# Substitutions in a minibinder against momilactone A synthase

Target, momilactone A synthase: MFTAMQRVLIRSPSSPAAPAASAGRRRRSSSGTAYARCDVTDEAQVAAAVDLAVARHGRLDVVFNNAGIPGELMPTPVSALDLADFDRVMAVNTRAVVAGVKHAARVMVPRRRGSIICTASTAGVIGGVAISHYSVSKAAVLGLVRAVVGEMAHSGVRVNAISPNYIWTPMAMVSMVALYPGRSVDEHRRIVEDINEMEGATLEAEDVARAAVFLASDETKYVNGHNLVVDGGYTVGKVPNMPAPDGH

Starting binder: MKISLDEFVEVLDYLMANVAGKDDDLFRYLKDLKEEVLEDPPSEEENAEMAVKTVELAMEVVRNS

All structures and outcomes here were predicted by computer and assessed where the two proteins meet; none was measured.

## Mutant 1: E7Q

The predicted affinity class for E7Q was severely compromised relative to the starting design. Binder E7, in helix 1, had rested against target P170, whereas the Q7 mutant could not be placed on the target with confidence. Glutamine is nearly the same size as glutamate but uncharged, which suggested that the negative charge mattered, although a contact with proline did not explain why. The starting design remained the current lead.

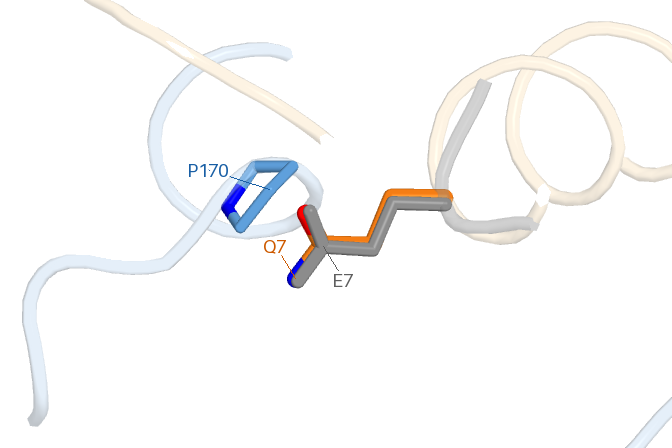
E7Q laid onto the earlier design's pose near target P170, with the old side chain in gray, the new one in orange and target residues in blue. Each close-up shows one of several predicted models, with close polar atoms joined by dashes; the description keeps to bonds found in a majority of the models.

## Mutant 2: R63L

Modelled binding by the R63L mutant trailed that of the current lead. Binder R63, in helix 3, had formed a hydrogen bond to the backbone of target A178. With leucine there, no reliable arrangement of the complex emerged. A leucine side chain cannot donate a hydrogen bond, so the loss of arginine's long, polar reach was a plausible cause. R63 was retained.

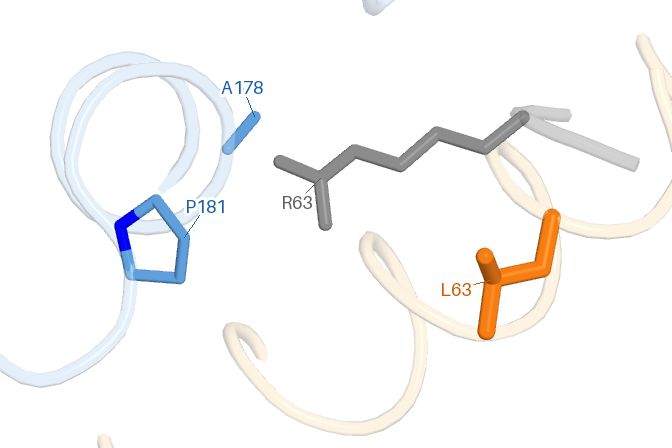
R63L superimposed on the earlier design's pose, with target A178 and P181.

## Mutant 3: E10Y

Under E10Y, interaction with the target was predicted to be disfavoured. Binder E10, in helix 1, had only grazed target M5 and M171, yet with tyrosine the binder's placement became uncertain. Those faint contacts explained little. The ring may have been too bulky for the site, or the acidic group may have contributed at a distance. The substitution was dropped.

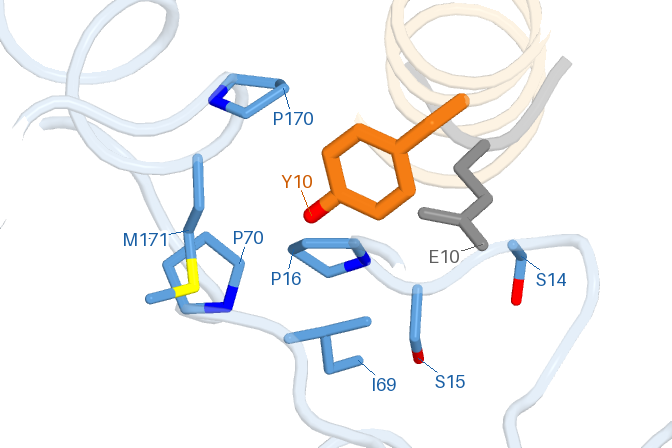
E10Y with target S14, S15, P16, I69, P70, P170 and M171.

## Mutant 4: D13I

The takeaway for D13I was that computed binding deteriorated sharply. Binder D13, in helix 1, had lain against target F2, and the I13 mutant gave no dependable binding geometry. Isoleucine might seem a natural partner for phenylalanine, so that contact did not account for the result. One possibility was that this position needed a charged, well-hydrated side chain. The current lead kept D13.

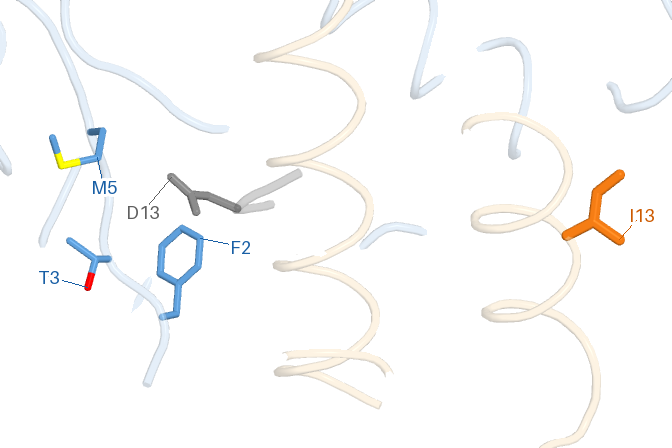
D13I overlaid on the earlier design's pose, with target F2, T3 and M5.

## Mutant 5: D6E

Swapped into the current lead, D6E did not appreciably alter predicted binding. Binder D6, in helix 1, had packed against target R37 and formed a salt bridge with it. The longer E6 preserved both interactions and also formed a salt bridge with target R7. The added ion pair brought no clear benefit, perhaps because such pairs compete with water and restrict flexible side chains. D6 stayed in place.

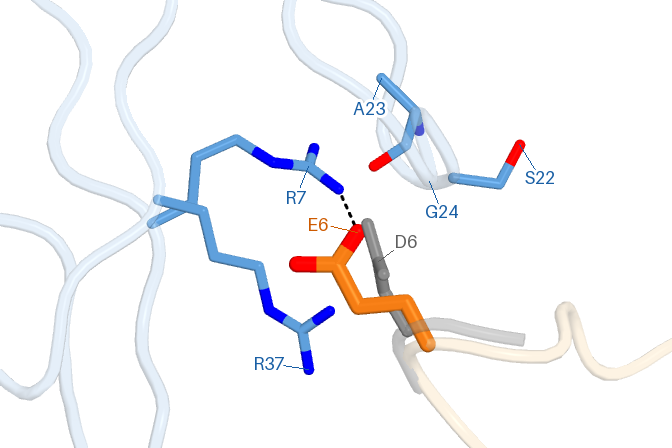
D6E with target R7, S22, A23, G24 and R37.

## Mutant 6: V11I

For V11I, the predicted affinity class improved. Binder V11, in helix 1, had touched target V174. I11 held that contact and also reached target P170, about a helical turn away. Isoleucine keeps the branched, nonpolar character of valine while adding a carbon, and it probably filled the space against this hydrophobic stretch of target helix more completely. The V11I mutant became the current lead.

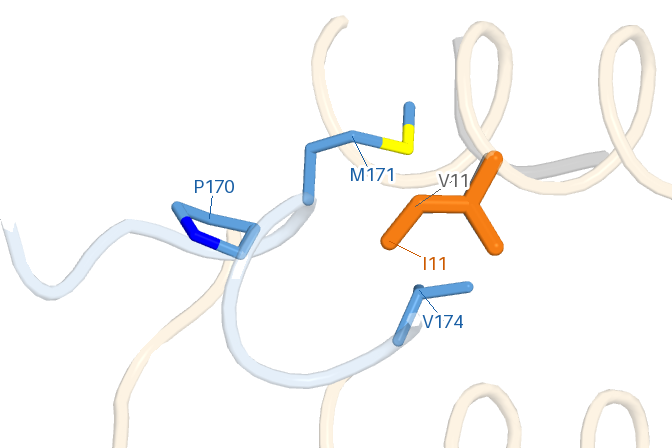
V11I with target P170, M171 and V174.

## Mutant 7: E10K

Predicted binding by the E10K mutant fell far behind that of the current lead. Binder E10 had made only glancing contact with target M5, R7 and M171, and with lysine the complex could not be modelled confidently. The substitution reversed a charge near target R7, so repulsion may have contributed. Since neutral tyrosine had also fared badly, loss of the glutamate itself was the simpler shared explanation. E10K was not carried forward.

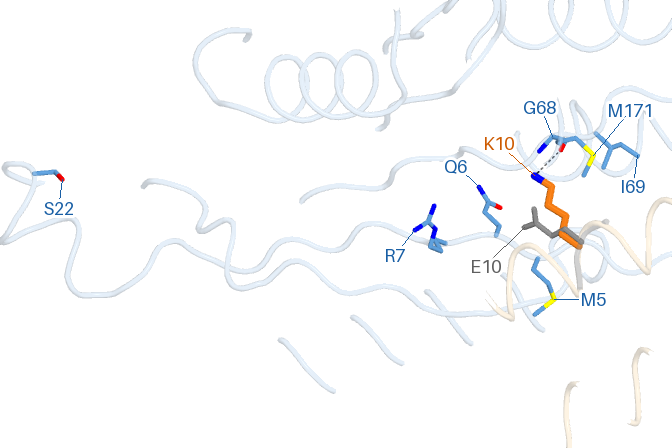
E10K with target M5, Q6, R7, S22, G68, I69 and M171.

## Mutant 8: V55T

With V55T, the modelled interaction with the target was favoured. Binder V55, in helix 3, had sat against target V174, V177 and A178. T55 kept V174 and V177 but no longer packed against A178, and elsewhere binder I3 lost its contact with target M173.

These losses did not explain the gain. Threonine has roughly the shape of valine, with a hydroxyl in place of a methyl group, and may have suited a partly exposed position, but no new hydrogen bond to the target appeared. The current lead became V11I+V55T.

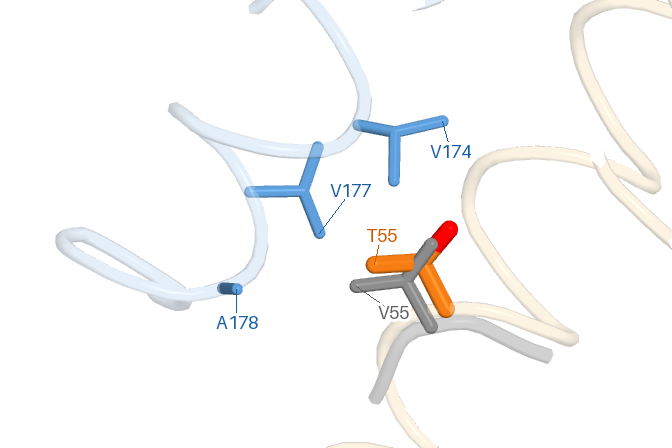
V55T with target V174, V177 and A178.

## Mutant 9: D6E

Introduced into the V11I+V55T lead, D6E left computed binding about where it was. Both D6 and E6 of the binder formed a salt bridge with target R37, and this time glutamate made no bridge to target R7. As in mutant 5, the length of the acidic side chain seemed to matter little. The current lead was unchanged.

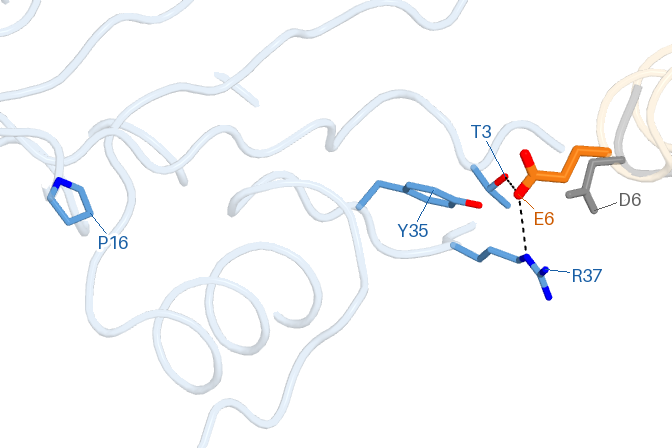
D6E with target T3, P16, Y35 and R37.

## Mutant 10: E10H

For E10H, the upshot was a large deterioration in predicted binding. Binder E10 had just brushed target M171. H10 packed against target M171 and S14 and formed a hydrogen bond with S14, so the contacts alone would have suggested a gain. Tyrosine, lysine and histidine differ in shape and chemistry, but each removed a negative charge, which pointed to that charge as the useful feature at position 10. The current lead kept its glutamate.

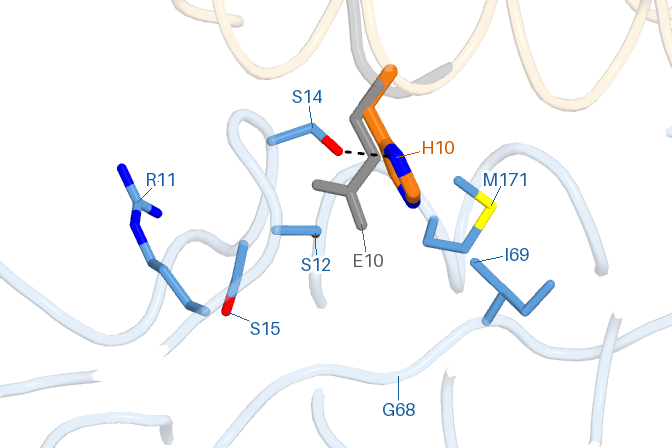
E10H with target R11, S12, S14, S15, G68, I69 and M171.

## Mutant 11: R63I

The computed affinity class for R63I was heavily compromised. In the current lead, binder R63 only skimmed target P181 and lacked its earlier hydrogen bond to target A178. I63 made no consistent contact with the target. The effects extended to helix 1, where binder Y14 lost its hydrogen bond to the backbone of target L73 and binder L15 lost its packing against the same residue. Arginine may therefore have helped to seat the binder as a whole, even when its own contact was slight. R63I was set aside.

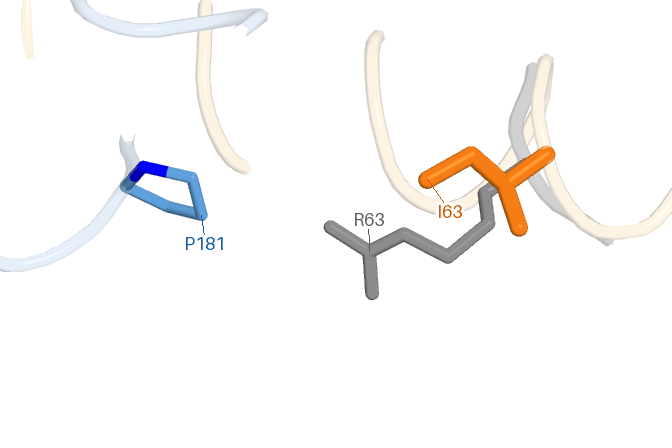
R63I with target P181.

## Mutant 12: M59A

Binding by the M59A mutant was predicted to surpass that of the current lead. Binder M59, in helix 3, had packed against target M74 and A178. The much smaller A59 kept only A178, while binder R63, a turn further along the helix, regained its hydrogen bond to the backbone of target A178. Removing a long, flexible side chain may have let this end of helix 3 settle more comfortably against the target. The current lead became V11I+V55T+M59A.

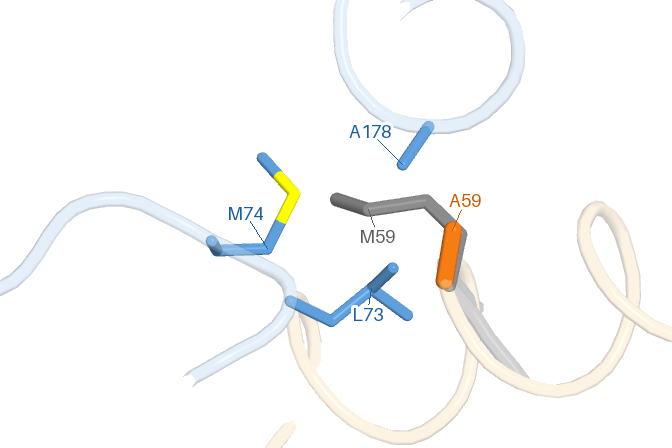
M59A with target L73, M74 and A178.

## Mutant 13: P42L

Under P42L, the computed interaction with the target was essentially unaffected. Binder position 42 lay in a loop away from the interface, and neither proline nor leucine made a lasting contact with the target. Replacing proline frees the backbone, but any such effect apparently did not carry through to the binding surface. P42 was kept.

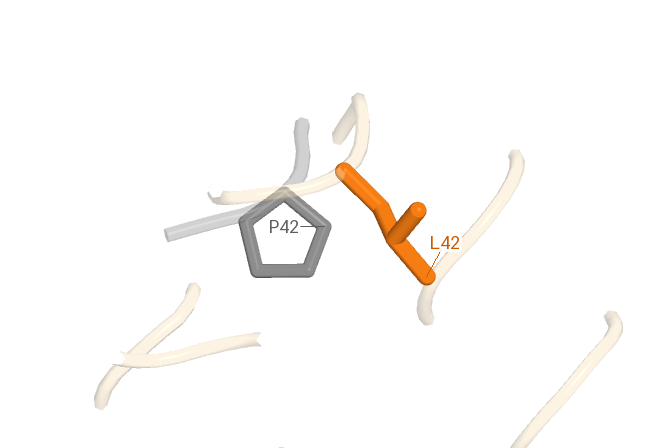
P42L, with no target residue near enough to be drawn.

## Mutant 14: D6V

The takeaway for D6V was that modelled binding held steady. Binder D6 had formed a salt bridge with target R37, whereas V6 lost the bridge and made only marginal contact with target M5. Together with the D6E mutants, this suggested that the ion pair contributed little overall, possibly because its attraction was offset by the cost of stripping water from the charged groups. The substitution was not adopted.

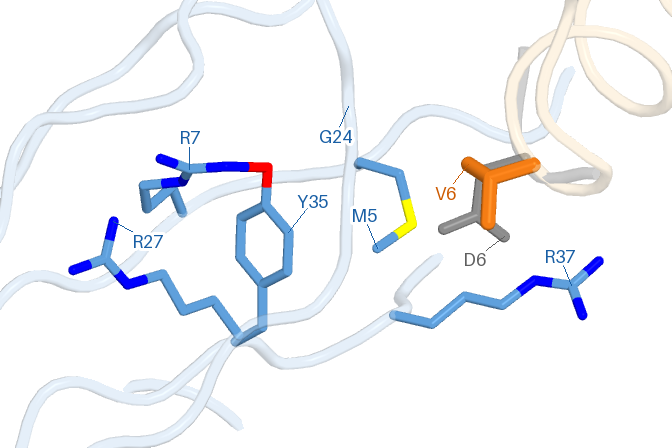
D6V with target M5, R7, G24, R27, Y35 and R37.

## Mutant 15: R63I

Swapped into the V11I+V55T+M59A lead, R63I greatly impaired predicted binding. Here binder R63 had been hydrogen-bonded to the backbone of target A178, and the I63 mutant had no trustworthy placement on the target. Aliphatic replacements had fared badly whether or not the lead showed that bond, so arginine's charge or length probably contributed as well. R63 was retained.

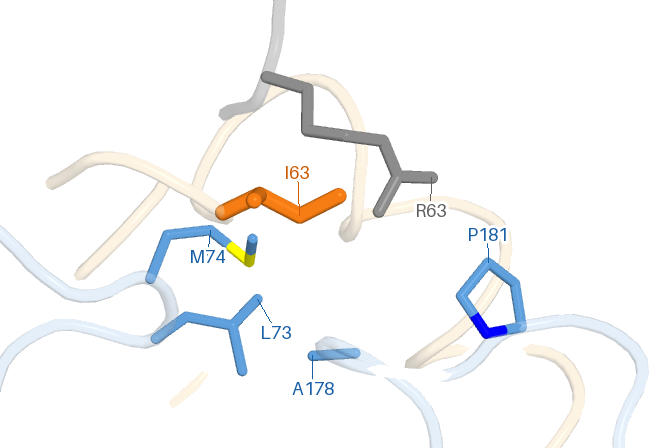
R63I laid over the earlier design's pose, with target L73, M74, A178 and P181.

## The final design: V11I+V55T+M59A

The best design overall carried V11I+V55T+M59A. Its predicted binding was far better than that of the starting design, and its interface was modelled with confidence.

Final binder: MKISLDEFVEILDYLMANVAGKDDDLFRYLKDLKEEVLEDPPSEEENAEMAVKTTELAAEVVRNS

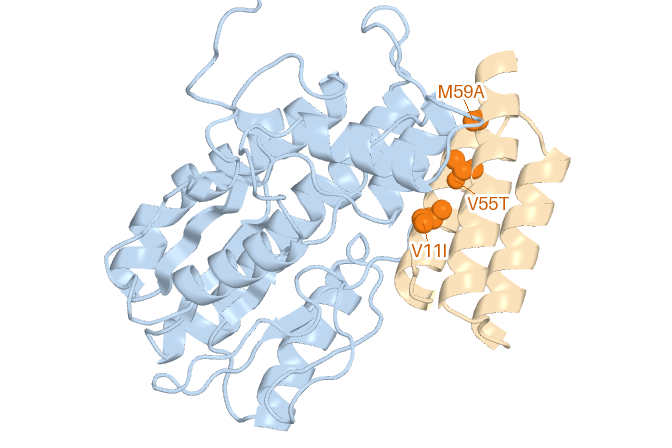
The whole final complex, with the target in pale blue, the binder in pale orange and the side chains changed by V11I+V55T+M59A as orange spheres.

## What the predictions favoured against this target

The predictions favoured a binder that covered the hydrophobic target helix from P170 to A178 and engaged the target loop from P70 to M74. Binder Y14 spanned both, packing against target P70, G71, L73, M171 and V174 and hydrogen-bonding to the backbones of G71 and L73. Binder L15, N18 and V62 added contacts with the loop, while binder M1, I3 and V52 met the helix. None of these positions was varied, so their roles were inferred from the structures alone.

Along the target helix, the preferred side chain depended on the position. The larger isoleucine was favoured over valine at binder position 11, the more polar threonine over valine at 55, and the small alanine over methionine at 59. Fit appeared to count for more than total hydrophobic bulk.

The predictions also favoured keeping acidic side chains at binder positions 7, 10 and 13, and arginine at 63, within reach of the backbone of target A178. The changes to avoid were neutralising or reversing those acidic charges and making position 63 aliphatic. By contrast, binder position 6 tolerated glutamate or valine, and position 42 tolerated leucine. Visible contacts were thus an incomplete guide: the salt bridge from binder D6 was dispensable, while every replacement tried for the lightly touching E10 weakened predicted binding.